Designing a minibinder against cyanobacterial S-adenosylmethionine decarboxylase

The target is S-adenosylmethionine decarboxylase from Cyanophyceae, possibly a single domain of it: MECDPTRLTSHHFIAVLPVAQSVYQWREADFVNLLRTAVQQAQLTIVGEAAFSFTPTGVSAVALLAESHIALHFWPEHGKVTIDIHICDYSDRNRQKAETLAQQMTEKLSRSPDPNLQQWQQFSTQG

The starting binder is a 64-residue, three-helix protein: MRERLKEKIKFLIEQAKKAKSKKERITLLVAALAHSIILAFLNGDKEAMEKYSKKAMKVHKELR

The predicted pose of the binder on its target:
């Protein structure tokens, strides 16, 4: 599912999601496991990952995919997670994988399904 | 949220400068760009979102 530079379409799914109370107990490893599980279930492959805890608060986690990424930041002071899912798509199949990722993020972070991705903004670019 | 996000972007860029491998550097640069895309989204700045998305794709190409 590699991005073809000569057919440069990419899709972003961006959200600011409220978090379920259980998320306040999560540490870096929990956010990394969330990303790994979601990416694996979407039949995508992680090629790099990182997580950081910030002072005074907050955790970032990122999974680097082949020419794609998913990144989040947990804002405990706001009860929110900000997420950018970037999928390079030279076919409609990869867009569906991004939708699956967004649905899984919503369900696991908010414990509330959003099958129509109403909390998400979609943005496409060529470049 | 926005001001603290700028601080996190700066931190991630600084960590990328310290990275010991190409993969680690690319991962951290993409993280910084992803947070920049989120910042642009929060500011309603569609041009910046597109700019940072294109930069993220260019940085990804360095893994090849």
């Amino acid at each position: 599912m590699e991005c073809d530079p000569t057919r440069l379409t990419s899709h972003h799914f961006i959200a600011v999601l409220p978090v379920a109370q259980s998320v306040y107990q999560w540490r870096e490893a929990d956010f990394v496991n969330l990303l790994r599980t979601a990416v694996q279930q979407a039949q995508l492959t992680i090629v790099g990952e990182a997580a950081f805890s910030f002072t005074p608060t907050g955790v970032s986690a990122v999974a680097l995919l082949a020419e794609s990424h998913i990144a989040l930041h947990f804002w405990p002071e706001h009860g929110k997670v900000t997420i950018d899912i970037h999928i390079c798509d030279y076919s409609d199949r990869n867009r569906q994988k991004a939708e699956t990722l967004a649905q899984q993020m919503t369900e696991k972070l908010s414990r509330s399904p959003d099958p129509n991705l109403q909390q998400w903004q979609q943005f496409s670019t060529q470049g | 949220m926005r001001e603290r996000l700028k601080e996190k972007i700066k931190f991630l860029i600084e960590q990328a400068k310290k990275a010991k491998s190409k993969k680690e550097r690319i991962t951290l640069l993409v993280a910084a760009l992803a947070h920049s895309i989120i910042l642009a989204f929060l500011n309603g700045d569609k041009e910046a979102m597109e700019k940072y998305s294109k930069k993220a794709m260019k940085v990804h190409k360095e893994l090849r």

The site is mainly a face of the target's β-sheet. Binder helix 1 lies against the target's aromatic Phe52, Phe54, His73 and Trp75. Helix 2 crosses the sheet from target Leu64 past His69 and Asp84 to Ile14, and helix 3 meets target His12, Phe123, Glu67 and Ser68. Every structure and outcome here is a computational prediction, with no assay behind it. Each round modifies the parent sequence, meaning the best design so far.

Round 1. The swap p.Ala34Val replaces a small helix 2 residue that rests on target His69. In this variant, the predicted bond with the target is far weaker than in the parent sequence. The model finds no reliable docking arrangement, so new contacts cannot be read. Valine branches close to the backbone and may crowd a spot where the helix needs to lie near the sheet. Ala34 stays.

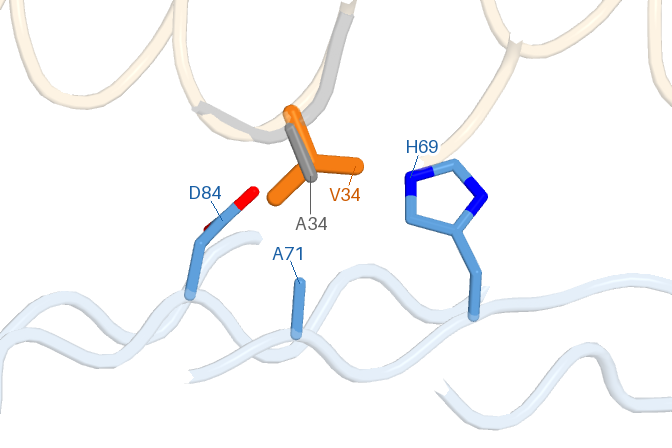
The p.Ala34Val swap beside target His69, Ala71 and Asp84, with the old side chain gray, the new one orange and target residues blue. Dashes in these pictures mark polar contacts in a single prediction; only those that persist from model to model count as bonds in the text.

Round 2. Binder His60, in helix 3, contacts target Glu67 and Ser68 and hydrogen-bonds to the Ser68 backbone. The thing to know about p.His60Leu is that it weakens the predicted interaction. Leucine keeps both neighbours and adds target Leu64, but cannot make the hydrogen bond. Its forked, nonpolar tip may fit this polar edge poorly. The swap is dropped.

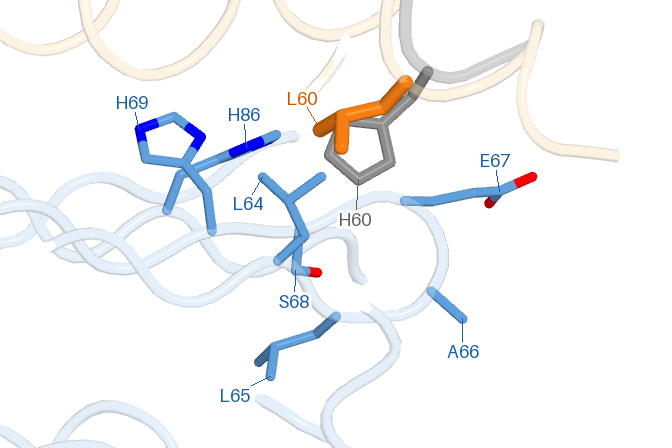
The p.His60Leu swap with target Leu64, Glu67 and Ser68.

Round 3. Binder Lys8, in helix 1, lies against target Phe54, His73 and Trp75. If p.Lys8Tyr is introduced, binding is predicted to improve. Tyrosine touches the same residues, so the gain probably lies in the quality of packing: a rigid ring offers these aromatics a broader surface than a flexible, charged chain does. Tyr8 joins the parent sequence.

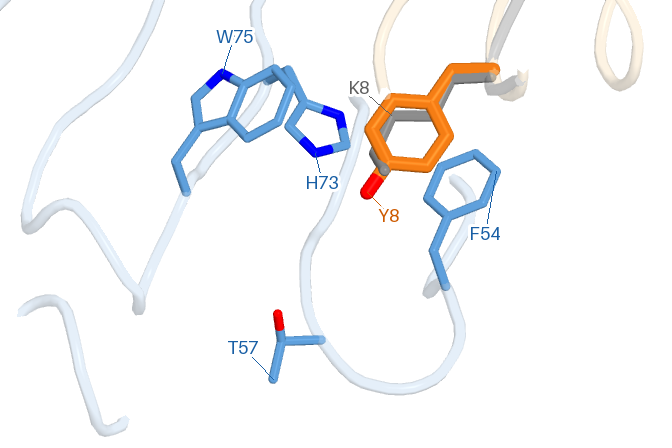
The p.Lys8Tyr swap with target Phe54, His73 and Trp75.

Round 4. One turn along helix 1, Leu12 leans on target Phe52. In the p.Leu12Gln variant, the modelled bond is about as strong as in the parent sequence. Glutamine only grazes target Phe52, Phe54 and Ser60, while other contacts shift in both directions. Leucine apparently contributes little that cannot be made up elsewhere. The parent is unchanged.

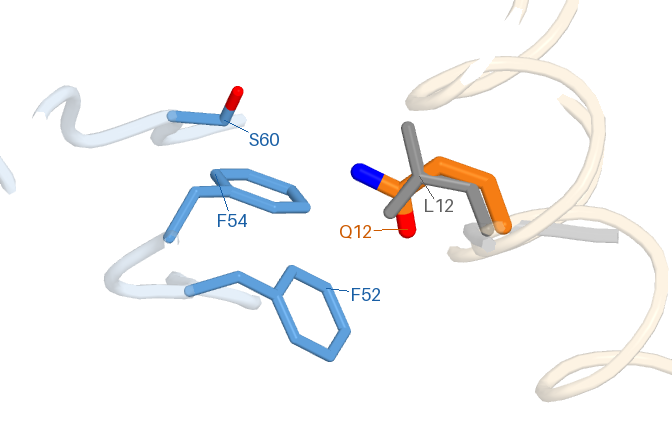
The p.Leu12Gln swap with target Phe52, Phe54 and Ser60.

Round 5. Binder His60 now sits against target Leu64, Ala66 and Glu67, with hydrogen bonds to the Leu65 and Ser68 backbones. The swap p.His60Trp greatly weakens the computed interaction. Tryptophan keeps the Leu65 bond and reaches target Cys88, but loses the Ser68 bond and the Leu64 contact. Its double ring is plausibly too bulky here, and His60 remains.

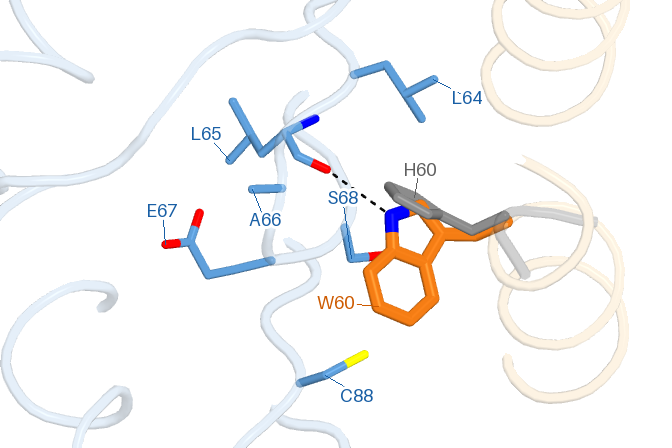
The p.His60Trp swap with target Leu65, Glu67, Ser68 and Cys88.

Round 6. The swaps are p.Tyr8Glu, p.Ala34Leu and p.Leu42Asn. Binder Tyr8 sits among target Phe54, His73 and Trp75, Ala34 rests on His69, and Leu42 in helix 2 brushes Val16. If all three are introduced, binding is expected to weaken. Glu8 hydrogen-bonds to target His73 but leaves Trp75, Leu34 spreads onto Ala71, Asp84 and His86, and Asn42 has no lasting contact. Lost aromatic packing or crowding at position 34 could be responsible. None is kept.

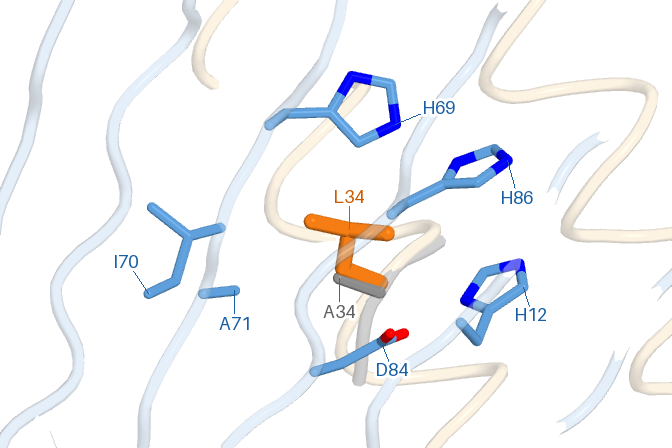
The p.Ala34Leu swap with target His69, Ala71, Asp84 and His86.

Round 7. The swap p.Leu12Phe changes the helix 1 leucine that touches target Phe52. In this variant, the predicted bond is stronger than in the parent sequence. Phenylalanine spans target Phe52, Phe54 and Ser60, which glutamine only skimmed. Its ring likely fills space that leucine leaves open, extending the aromatic cluster beside binder Tyr8. Phe12 is carried forward.

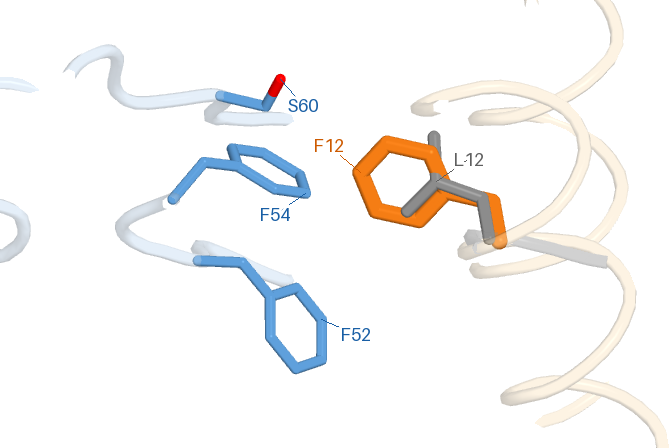
The p.Leu12Phe swap with target Phe52, Phe54 and Ser60.

Round 8. This round combines p.Phe11Tyr, p.Lys23Phe and p.Phe41Tyr. Binder Phe11, in helix 1, touches target Phe52 and Phe54. In helix 2, Lys23 contacts target Val47 and Gly48 and bonds to the Val47 backbone, while Phe41 covers Ile14 and Gln121. Together, the swaps leave the predicted interaction essentially alone. Tyr11 retains only target Phe54, Phe23 exchanges Val47 for Leu64, and Tyr41 keeps its partners. Gains and losses may cancel, and the parent sequence stands.

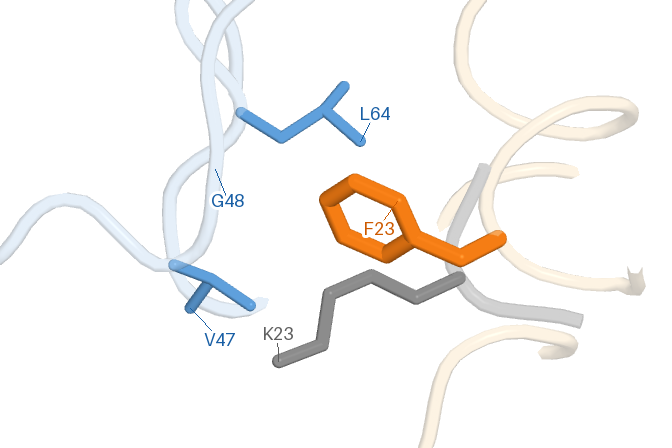
The p.Lys23Phe swap with target Val47, Gly48 and Leu64.

Round 9. The swaps are p.Met1Asn, p.Gln15Tyr and p.Glu50Asp. The binder's terminal Met1 lies on target Trp75 and His78, Gln15 in helix 1 on Phe52, and Glu50 in helix 3 on Thr125. With these introduced, modelled binding weakens. Asn1 still touches target Trp75 and hydrogen-bonds to His78, Tyr15 stays on Phe52, and Asp50 bonds to Thr125. The contacts offer no clear explanation, and the set is discarded.

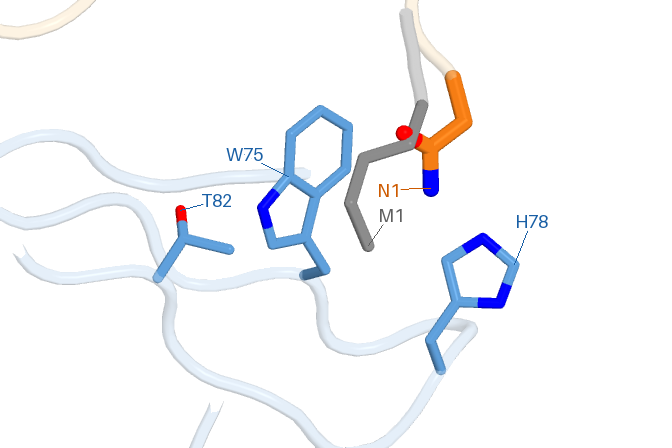
The p.Met1Asn swap with target Trp75, His78 and Thr82.

Round 10. The binder's last residue, Arg64, forms a salt bridge with target Glu67. In the p.Arg64Lys variant, the computed bond is roughly as strong as in the parent sequence. Lysine keeps the charge but makes no persistent contact, suggesting that this terminal salt bridge is worth little. Arg64 stays.

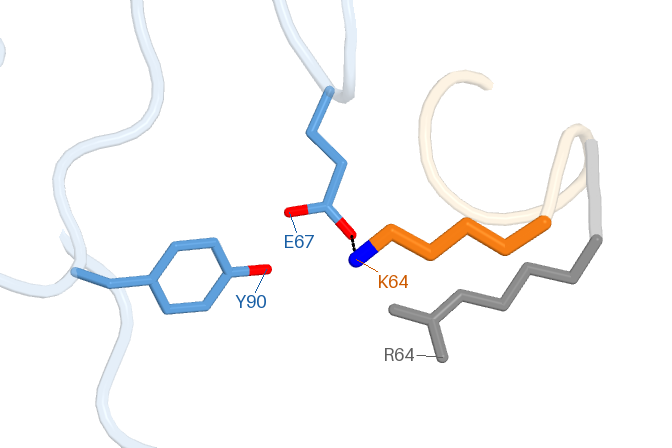
The p.Arg64Lys swap with target Glu67 and Tyr90.

Round 11. Binder Glu50 touches target Thr125, and p.Glu50Ile removes its charge. The thing to know about this swap is that it hardly changes the predicted interaction. Isoleucine touches the same threonine, so the contact seems not to depend on an acidic group. The parent sequence keeps Glu50.

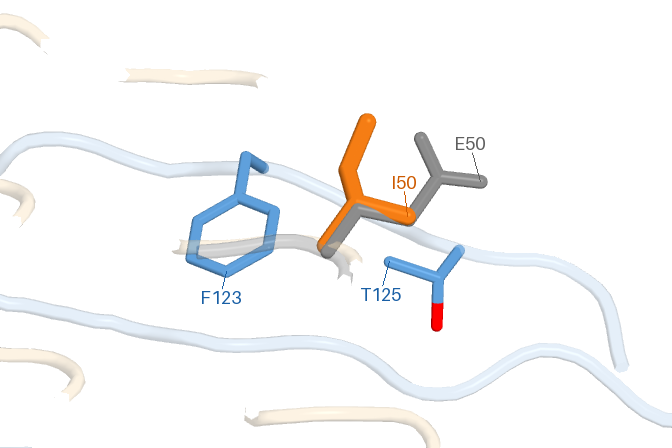
The p.Glu50Ile swap with target Phe123 and Thr125.

Round 12. In the current parent sequence, His60 contacts target Glu67 and Ser68. If p.His60Val is introduced, binding is expected to stay about the same. Valine touches only Glu67, which binder Lys61 now also reaches. A hydrogen bond from position 60 thus appears dispensable, and compact valine may avoid a poor fit suffered by leucine and tryptophan, though those were tried in earlier parents. His60 is retained.

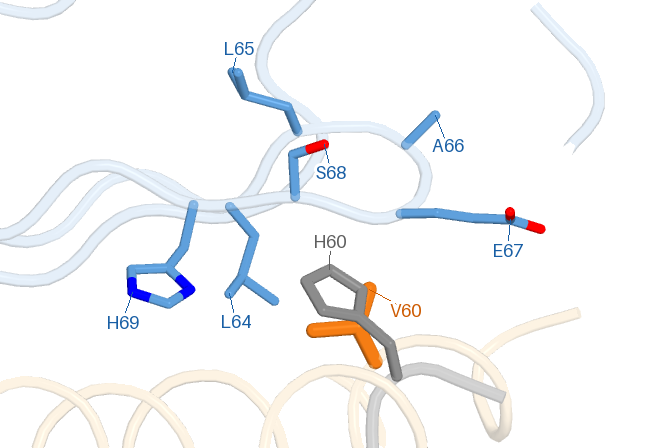
The p.His60Val swap with target Glu67, Ser68 and His69.

Round 13. The swaps are p.Tyr8Arg, p.Leu28Ser and p.Glu50Asp. Binder Tyr8 occupies its aromatic cluster, now hydrogen-bonded to target His73. Leu28 in helix 2 touches target Phe52, and Glu50 touches Thr125. In this variant, the predicted bond is weaker than in the parent sequence. Arg8 loses target Trp75 and the His73 bond but bonds to the Thr57 backbone, Ser28 leaves Phe52, and Asp50 bonds to Thr125. Thinner cover over the target's aromatics is a plausible cause, though no swap is isolated. All are dropped.

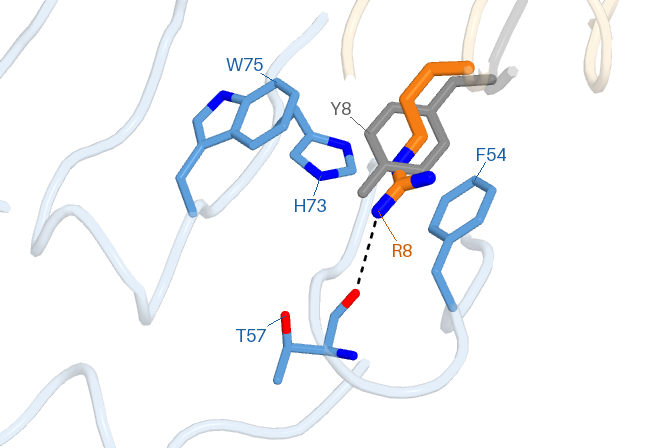
The p.Tyr8Arg swap with target Phe54, Thr57, His73 and Trp75.

Round 14. This round joins p.Phe12Asn, p.Ala34Val and p.Ala56Phe. Binder Phe12 spans target Phe52, Phe54 and Ser60, Ala34 rests on His69, and Ala56 in helix 3 lies at the edge of that histidine. The combination sharply weakens the modelled interaction. Asn12 scarcely reaches target Phe52, Val34 adds Ala71, and Phe56 meets His12 and His69. Val34 caused a large predicted loss alone and may suffice here, although the others could contribute. The parent sequence is unchanged.

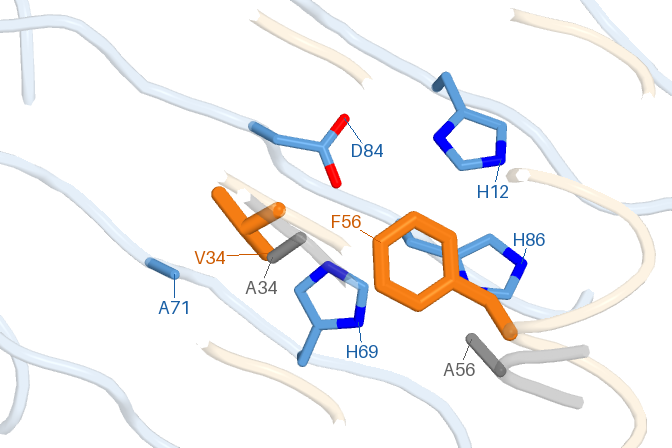
The p.Ala34Val and p.Ala56Phe swaps with target His12, His69 and Ala71.

Round 15. The swaps are p.Lys23Arg, p.Val30Met and p.Met49Ser. Binder Lys23 contacts target Val47 and Gly48, Val30 in helix 2 touches Leu64 and His69, and Met49 in helix 3 touches Phe123. If these are introduced, predicted binding stays about level. Arg23 preserves lysine's bond to the target Val47 backbone, Met30 keeps His69, and Ser49 still reaches Phe123. Each retains a partner, which may explain the tolerance. None is adopted.

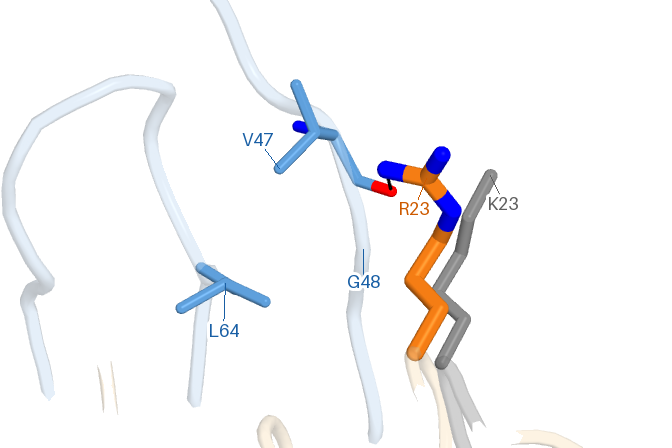
The p.Lys23Arg swap with target Val47, Gly48 and Leu64.

Round 16. The swaps are p.Thr27Ile, p.Val30Ile and p.Lys61Arg. In helix 2, Thr27 touches target Glu49 and Leu64, and Val30 touches Leu64 and His69. Binder Lys61, in helix 3, has no regular partner. In this variant, the computed bond is stronger than in the parent sequence. Ile27 lies on target Gly48, Val62 and Leu64, Ile30 keeps His69, and Arg61 brushes Pro5 and Leu8. Replacing a hydroxyl with hydrocarbon over a nonpolar patch is an appealing explanation, but the credit belongs to the set. All three enter the parent sequence.

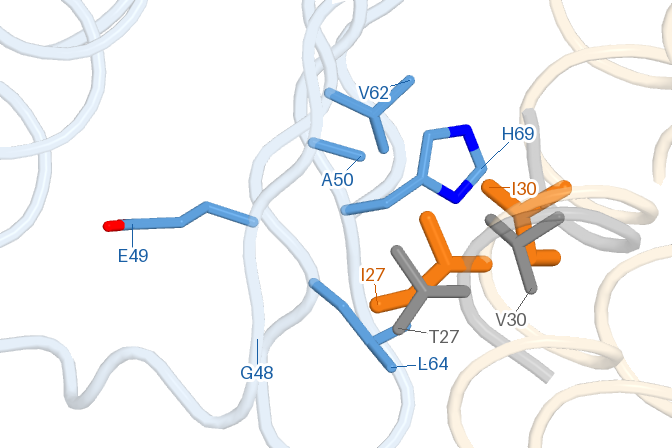
The p.Thr27Ile and p.Val30Ile swaps with target Gly48, Val62, Leu64 and His69.

Round 17. This round combines p.Met1Lys, p.Glu50Gln and p.Ala56Phe. Binder Met1 lies on target Trp75 and His78, Glu50 now just grazes Thr125, and Ala56 is marginally in touch with His69 and His86. The combination weakens the predicted interaction. Lys1 keeps its partners, Gln50 bonds to target Thr125 and the Ser124 backbone, and Phe56 presses on His12, His69 and His86. Binder Ala34 loses a contact with target Asp84, so the added ring might be lifting helix 2, but the cause is unresolved. The set is dropped.

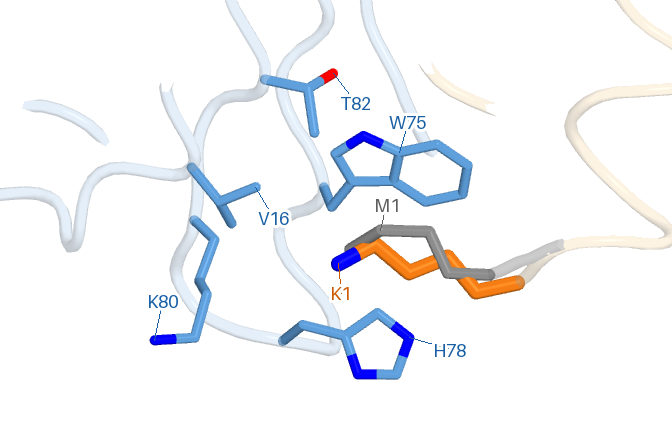
The p.Met1Lys swap with target Trp75, His78 and Thr82.

Round 18. Binder Arg4, in helix 1, lies on target Trp75 and forms a salt bridge with Glu77. If p.Arg4Lys is introduced, binding is predicted to stay about the same. Lysine keeps Trp75 without the salt bridge, implying that this charge pair adds little. Arg4 remains.

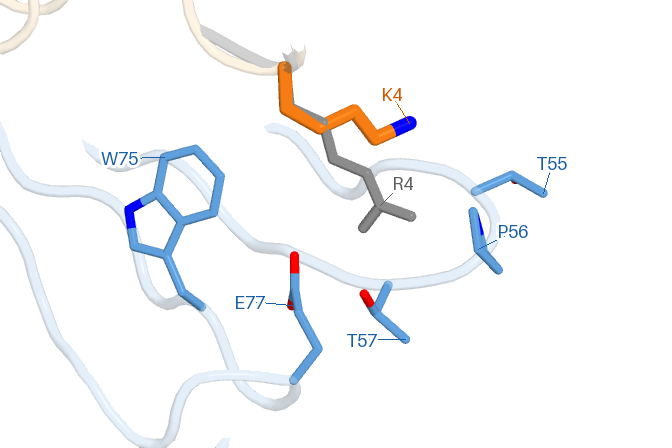
The p.Arg4Lys swap with target Trp75 and Glu77.

Round 19. The swaps are p.Leu5Lys, p.Phe11Ile and p.Lys23Glu. In helix 1, Leu5 touches target Trp75 and Phe11 touches Phe54, while binder Lys23 bonds to the Val47 backbone. In this variant, the modelled bond is much weaker than in the parent sequence. Lys5 stays on target Trp75 and bonds to Thr82, Ile11 stays on Phe54, and Glu23 loses contact. A charge beside Trp75, a lost ring, or an acid near target Glu49 could each be costly. The parent sequence stands.

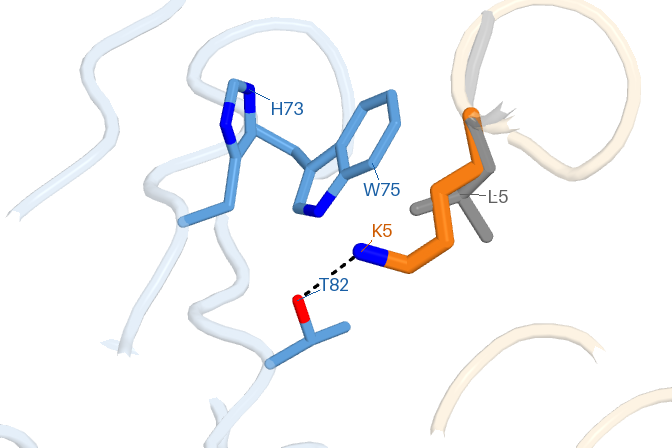
The p.Leu5Lys swap with target His73, Trp75 and Thr82.

The best design comes from round 16 and carries p.Lys8Tyr, p.Leu12Phe, p.Thr27Ile, p.Val30Ile and p.Lys61Arg. It is predicted to bind far better than the starting binder, with a confidently modelled interface: MRERLKEYIKFFIEQAKKAKSKKERIILLIAALAHSIILAFLNGDKEAMEKYSKKAMKVHRELR

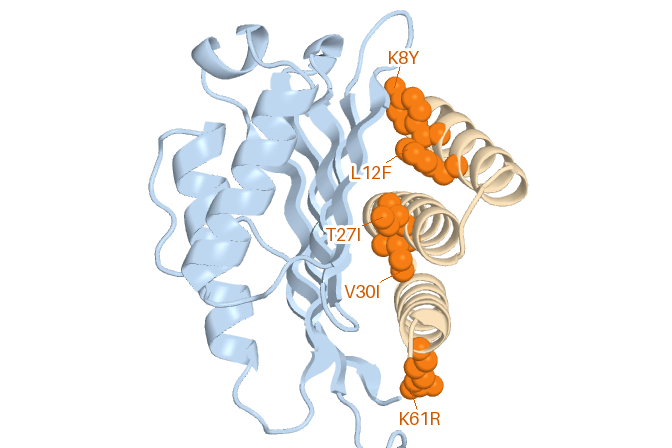
The final complex, with the target pale blue, the binder pale orange and side chains that differ from the start as orange spheres.

The predictions most clearly favor aromatic residues on binder helix 1: tyrosine at position 8 against target Phe54, His73 and Trp75, and phenylalanine at 12 against Phe52 and Phe54. Binder Leu5, Phe11 and Leu28 border this cluster. On helix 2, they favor isoleucine at 27 over target Val62 and Leu64, with isoleucine at 30 on His69, though these and Arg61 are supported only as a group. Binder His35, Ile37, Ile38 and Ser53 also sit in the interface but are untested.

The predictions favor keeping binder position 34 as small as alanine and holding histidine at 60, where valine is also tolerated. They argue against valine at 34 and against leucine or tryptophan at 60. With less certainty, because the evidence comes from combined swaps, they disfavor phenylalanine at 56 and polar or charged replacements within the aromatic cluster. The salt bridges from binder positions 4 and 64 appear optional, and extra hydrogen bonds do not reliably improve predicted binding. What the models favor is well-fitted nonpolar packing, with small side chains where the binder lies closest to the sheet.